Q: The target is bacterial argininosuccinate lyase: MRAIPALKGGLFVLLAISASAGPALAEDLTFTLNNATGAAVTEFYLSPANVDDWEENLLGNDALPAGTATDVTVADGRTTCLYDIKTVFKDGDEVDDRGIDLCQLGAYTIHE

The starting antibody Fv, numbered sequentially along each chain, is: VH: EVQLVESGGGLVQPGGSLRLSCAASGFTFGDYDMNWVRQAPGKGLEWVSYISPKGKRKYYADSVKGRFTISRDNAKNSLYLQMNSLRAEDTAVYYCARRTLYETPEKMFFLLDYWGQGTLVTVSS VL: DIVMTQSPLSLPVTPGEPASISCRSSQSLLFSNGNTLLDWYLQKPGQSPQLLIYLASNRFSGVPDRFSGSGSGTDFTLKISRVEAEDVGVYYCMQQWWDITFGQGTRLEIK

Backbone model:
């Protein structure tokens, strides 16, 4: 077990396992969402890059406590890879992260 | 060696103000969540406040919300608690505590792993 | 808010005997990733609290193996297999699901 400093000024990207695209139909995107902040996350949204169309809360009625992780599935029927991400914390603070390639990531980590 | 040393406690009248400090050493202070936890004489532990590593997120227990302000100065490795409108029920030893993110290959979790020795605040007429 | 309830509040023990402390939470502390967000602390007389057990059952670095934790969901137990004089103090359970709350404390004393 080792301590990890809460902030190193960067995104810690976990190794992604890429799979070849299957049939012509859009394939759901799945990734691990890690909350590496000391604050619970209450809402998590995606929008295709530069569209600002925040659809449903992908955490549903569940929260993501500090220092926990959950799997997220993007089942929006699209074939695009670039998404903008909106994270809402317990206190209502919102953080955007733009232009994230969800096709290449096995995990997305929310940092301070 | 991780060290946290609180100071600034003392005797104050109800309605008064006091500012507590916590001096940190032995680790990169600005990378860690910090918390204040208090303990009234003869009583149990009560969480008071939290501040994120860069100071952007701050949380407070309902019992102190609106009266206490947590802050930090990462250049000085210092954590602060400004306490205003003090009440007799705020009488306690105040601890600063570090919350550390740990990771194993299987999981990630936070622990409130290092605590200072505390500073006594007495609110009395 | 998640309420943490400990029992007993006072626990006199003869040295060398086992001790058992219960903690109950008002909601489940088992997260979907398998982590149980429950920690145990010991505050020895005149000292600040120190972490003993994390995630319900894991001993923190330097904690003797006579300490063990168990439970999941809402019911948790801290056990000391053979109490020593240095184990005197107040034991707290703590959750950090949303915020941080502690149990009332269990004062362990040598009788």

A: All structures and binding effects here are predictions, not measurements, and may be mistaken.

Q: What happens with heavy Arg99→Leu and light Asp99→Tyr together?

A: Heavy Arg99, in CDR-H3, lies against target Gly38 and hydrogen-bonds to its backbone, while light Asp99, in CDR-L3, grazes target Lys90. The pair is expected to reduce affinity, so the start remains the working design. No reliable binding arrangement emerges. Leucine's side chain cannot hydrogen-bond and tyrosine lacks aspartate's charge, so either could be responsible.

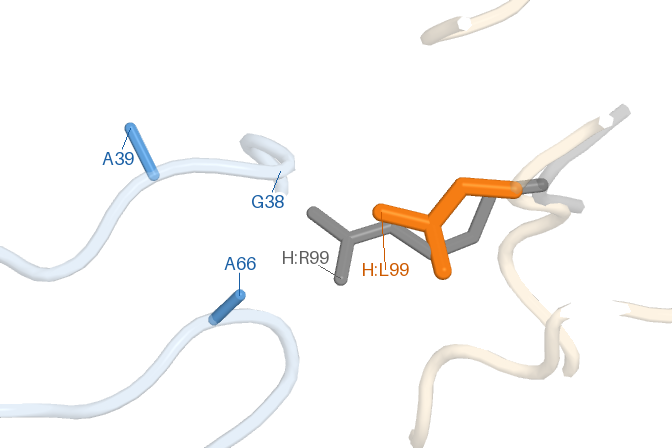
Heavy Arg99→Leu near target Gly38, Ala39 and Ala66, with the old side chain gray, the new one orange and target residues blue. These views use one predicted model apiece and draw its polar contacts as dashes; the text follows the consensus of the predictions, so the two can differ.

Q: What about light Asn33→Asp?

A: This CDR-L1 asparagine only brushes target Thr68 and Ala69. The replacement is expected to enhance affinity greatly and enters the working design. Aspartate settles against Thr68 and hydrogen-bonds to the Ala69 backbone. A carboxylate is a good acceptor for a backbone NH, which may anchor the loop to this strand.

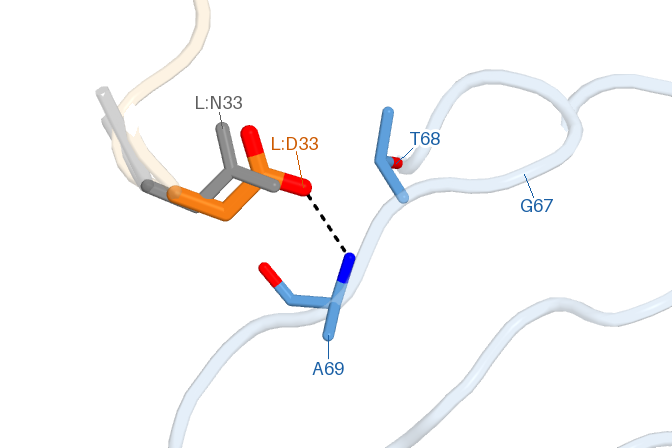
Light Asn33→Asp beside target Gly67, Thr68 and Ala69.

Q: How does light Asp99→Thr fare?

A: In the working design, this aspartate now forms a salt bridge with target Lys90. Threonine is predicted to be strongly deleterious and is dropped. The complex cannot be modelled with confidence, plausibly because a short, neutral side chain leaves the lysine without its charge partner.

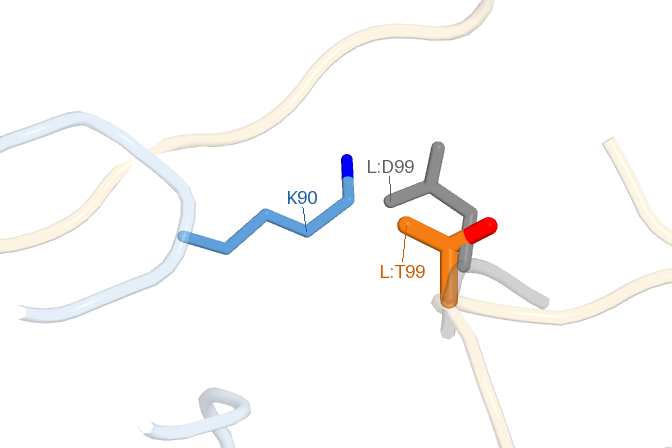
Light Asp99→Thr near target Lys90.

Q: And light Leu37→Met with light Asp99→Ile?

A: Leu37, in CDR-L1, rests on target Pro65 and Thr68, and Asp99 pairs with Lys90. Together the replacements are expected to reduce affinity sharply, and neither is kept. The binding geometry is again uncertain. Losing the salt bridge could be enough to explain this, so methionine's own effect is unknown.

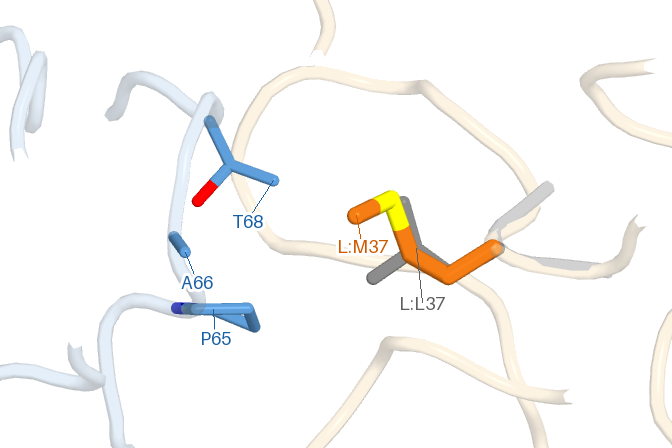
Light Leu37→Met, overlaid on the earlier pose, near target Pro65, Ala66 and Thr68.

Q: What does heavy Asp33→His do?

A: This CDR-H1 aspartate sits close to target Glu112, another negative charge. Histidine is predicted to be deleterious, so aspartate stays. The ring contacts target Thr37 and Glu112, but heavy Phe110 loses target Ala36 and light Asp33 loses Thr68. The added bulk may shift the interface enough to outweigh any relief from repulsion.

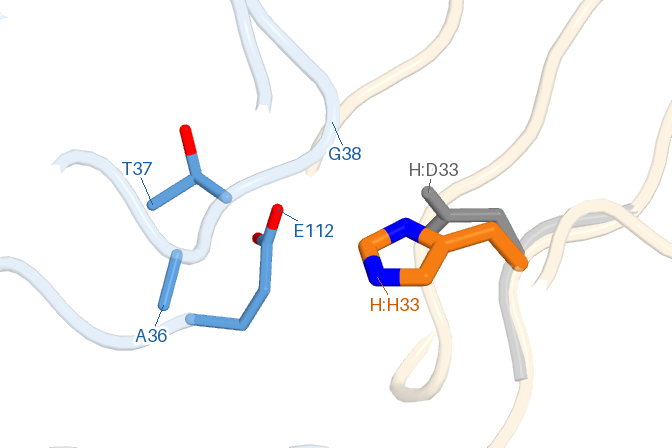
Heavy Asp33→His, with the old binder overlaid on the new pose, near target Thr37 and Glu112.

Q: What comes of heavy Tyr59→Phe with light Asp99→Asn?

A: Tyr59, in CDR-H2, lies against target Ala39, Lys90 and Asp91, and light Asp99 bridges to that same lysine. A large reduction in affinity is expected, and the working design stands. Phenylalanine preserves the ring's contacts, while asparagine offers Lys90 a hydrogen bond in place of the salt bridge. The lost charge is the likelier cause, as with threonine, though the missing tyrosine hydroxyl may contribute.

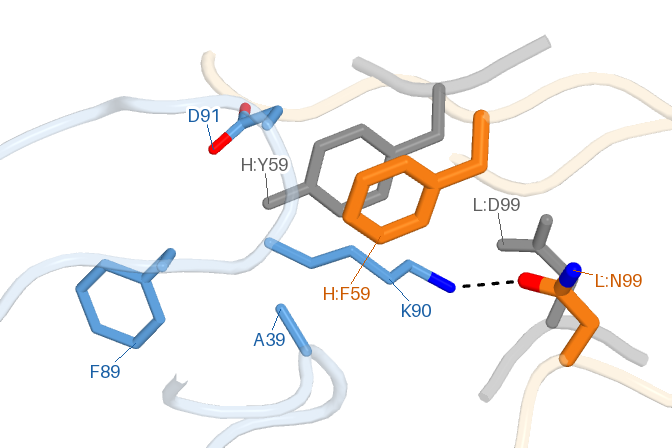
Heavy Tyr59→Phe and light Asp99→Asn around target Ala39, Lys90 and Asp91.

Q: How about heavy Leu101→Phe with light Trp97→Tyr?

A: Leu101, in CDR-H3, touches target Ala36, and Trp97, in CDR-L3, touches target Pro65. The combination is predicted to be beneficial, and both join the working design. Each new ring keeps its predecessor's partner, and heavy Met108 gains contact with target Ala69. The fit may be snugger, but this trial cannot separate the two replacements.

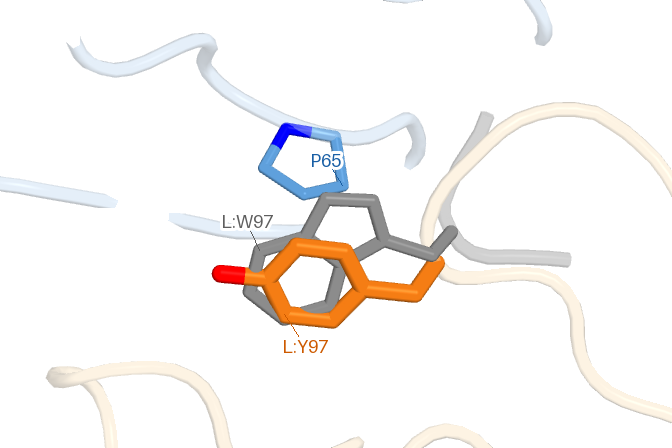
Light Trp97→Tyr beside target Pro65.

Q: What is the effect of light Phe31→Asp?

A: This CDR-L1 ring covers target Leu64, Pro65 and Thr68. Aspartate is expected to reduce affinity substantially and is set aside. It retains only Thr68, which light Asp33 loses, although light Ser32 gains a hydrogen bond to the target's Ala69 backbone. A small, charged group is probably poor cover for the nonpolar leucine and proline.

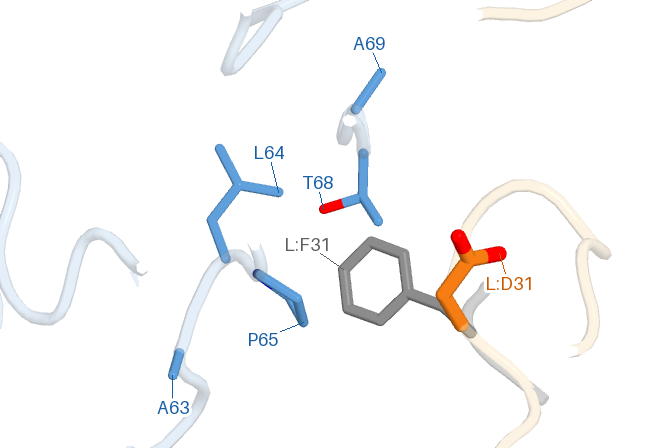
Light Phe31→Asp near target Leu64, Pro65 and Thr68.

Q: And heavy Phe101→Ala?

A: The phenylalanine rests on target Ala36. Alanine is predicted to be highly deleterious, so the ring stays. Position 101 now meets target Ile4, including a hydrogen bond between backbones, and nearby heavy residues also engage the target's N-terminus. Meanwhile, heavy Met108 loses target Asn35 and Thr68, and heavy Arg57 stops nestling against target Asp93. Alanine seems too small to hold the original arrangement at Ala36.

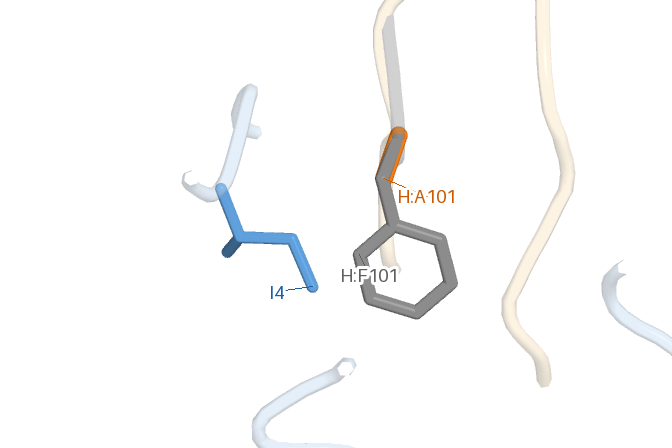
Heavy Phe101→Ala, with the old binder overlaid on the new pose, beside target Ile4.

Q: What follows from heavy Met108→Leu with light Asp33→Asn?

A: Met108, in CDR-H3, spans target Asn34 to Ala36 and Gly67 to Ala69, while light Asp33 touches Thr68 and bonds to the Ala69 backbone. The pair is expected to reduce affinity severely and is discarded. No dependable model of the complex results. Restoring asparagine undoes an earlier large predicted gain, so leucine cannot be judged separately.

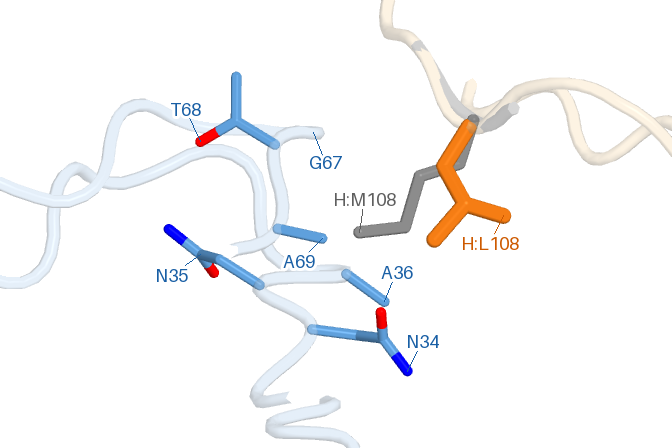
Heavy Met108→Leu, overlaid on the earlier pose, near target Asn34 to Ala36 and Gly67 to Ala69.

Q: What about heavy Met108→Thr alone?

A: Methionine lies across those same two target segments. Threonine is predicted to be deleterious and is not adopted. It hydrogen-bonds to the Gly67 backbone but gives up the broad packing, and heavy Arg57 fits less closely against target Asp93. A long, flexible side chain probably fills this surface better than a short, branched one.

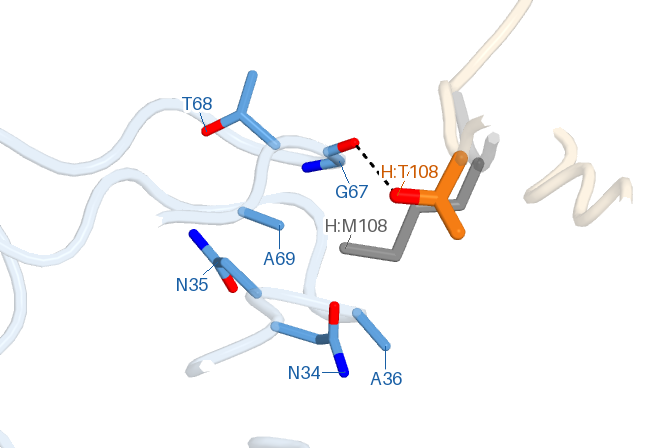
Heavy Met108→Thr near target Asn34 to Ala36 and Gly67 to Ala69.

Q: How does light Trp98→Asp turn out?

A: This CDR-L3 tryptophan contacts target Ala40, Thr42, Ala63 and Lys90. The replacement is predicted to be neutral, and tryptophan remains. Aspartate merely skims Lys90, light Tyr97 loses target Pro65, and light Asp33 gains packing against target Ala69. These contacts do not explain why losing so large a ring costs so little.

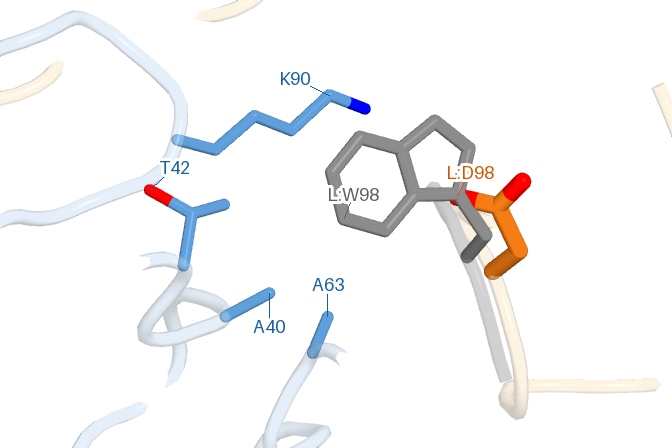
Light Trp98→Asp near target Ala40, Thr42, Ala63 and Lys90.

Q: And heavy Phe109→Tyr?

A: This CDR-H3 residue hardly reaches target Gly67. Affinity is expected to stay about the same, so the working design is unchanged. Tyrosine is just as marginal there, and its hydroxyl apparently finds no useful partner.

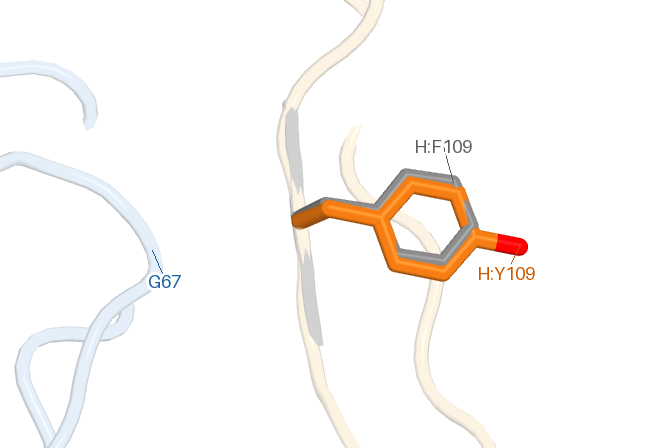
Heavy Phe109→Tyr near target Gly67.

Q: What happens with heavy Phe101→Leu?

A: Phenylalanine sits on target Ala36. Returning to leucine is predicted to be neutral, and phenylalanine is retained. Leucine also touches Ala36, though heavy Arg99 loses its packing against target Gly38 and heavy Met108 loses target Ala69. Either large hydrophobic residue seems adequate, which suggests that light Tyr97 supplied most of the earlier paired gain.

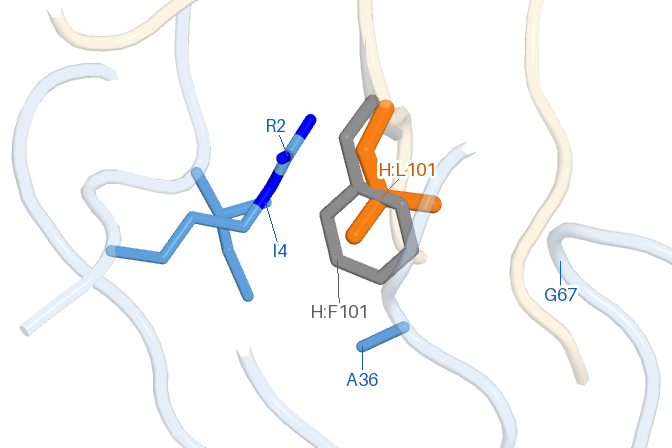
Heavy Phe101→Leu, with the old binder overlaid on the new pose, near target Arg2, Ile4, Ala36 and Gly67.

Q: What does heavy Arg99→Trp do?

A: Arginine presses on target Gly38 and hydrogen-bonds to its backbone. Tryptophan is expected to enhance affinity and becomes part of the working design. It keeps both interactions, while heavy Tyr50 gains target Ala39 and light Asp33 packs against target Ala69, which heavy Met108 relinquishes. The indole probably suits the exposed glycine by combining a flat face with a hydrogen-bond donor, both of which leucine lacks.

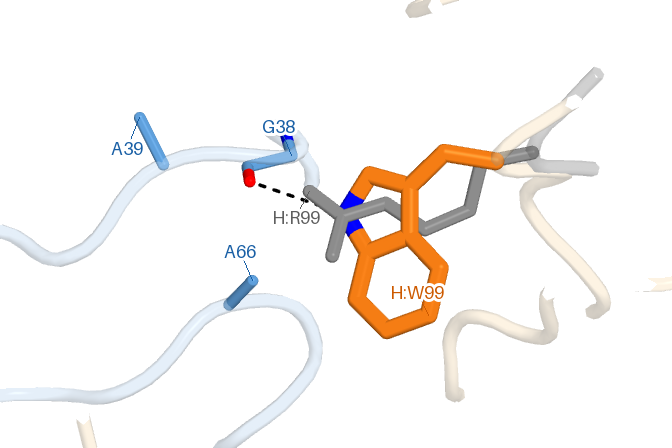
Heavy Arg99→Trp near target Gly38, Ala39 and Ala66.

Q: How does light Tyr97→Asn fare?

A: Tyrosine lies against target Pro65. Asparagine is predicted to be deleterious, so tyrosine stays. The smaller side chain scarcely reaches the proline, although heavy Arg57 and Lys58 gain contacts with target Asp91. Aromatic rings stack well on proline, and that loss likely dominates.

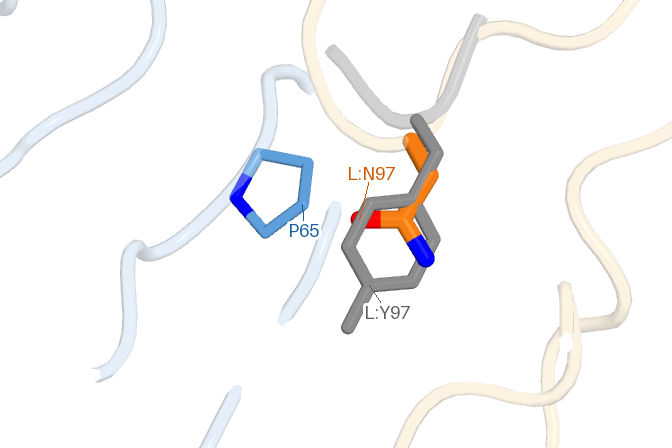
Light Tyr97→Asn beside target Pro65.

Q: Which design is best overall?

A: The one carrying heavy Leu101→Phe and Arg99→Trp with light Asn33→Asp and Trp97→Tyr. Its interface is modelled confidently, and it is expected to have much higher affinity than the start.

Its sequence is: VH: EVQLVESGGGLVQPGGSLRLSCAASGFTFGDYDMNWVRQAPGKGLEWVSYISPKGKRKYYADSVKGRFTISRDNAKNSLYLQMNSLRAEDTAVYYCARWTFYETPEKMFFLLDYWGQGTLVTVSS VL: DIVMTQSPLSLPVTPGEPASISCRSSQSLLFSDGNTLLDWYLQKPGQSPQLLIYLASNRFSGVPDRFSGSGSGTDFTLKISRVEAEDVGVYYCMQQYWDITFGQGTRLEIK

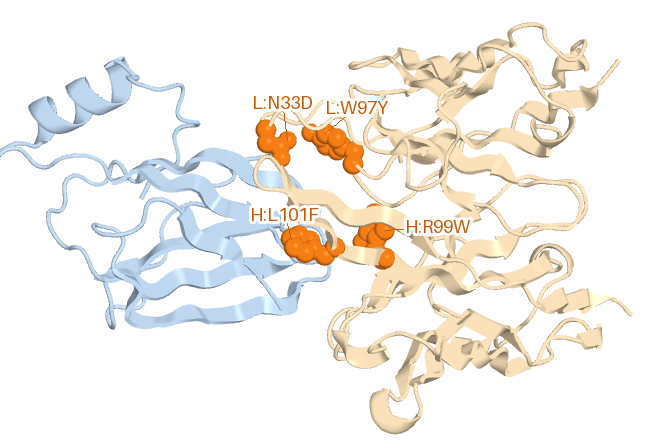
The final complex, with the target pale blue, the binder pale orange and side chains that differ from the start as orange spheres.

Q: What does this target want from a binder?

A: The predictions favor aspartate at light 33 for the target's Ala69 backbone and at light 99 for target Lys90. They favor aromatic cover for target Pro65 from light Phe31 and Tyr97, tryptophan at heavy 99 against target Gly38, a large hydrophobic residue at heavy 101 on target Ala36, and methionine at heavy 108 across the neighboring segments. Heavy Phe110 packs this region too, and heavy Lys56 and Arg57 pair with target Asp93, though no trial varies them.

Light 98 and heavy 109 tolerate the replacements tried. The predictions argue against neutralizing either light-chain aspartate, putting histidine at heavy 33, or using small side chains at light 31, light 97, heavy 101 or heavy 108.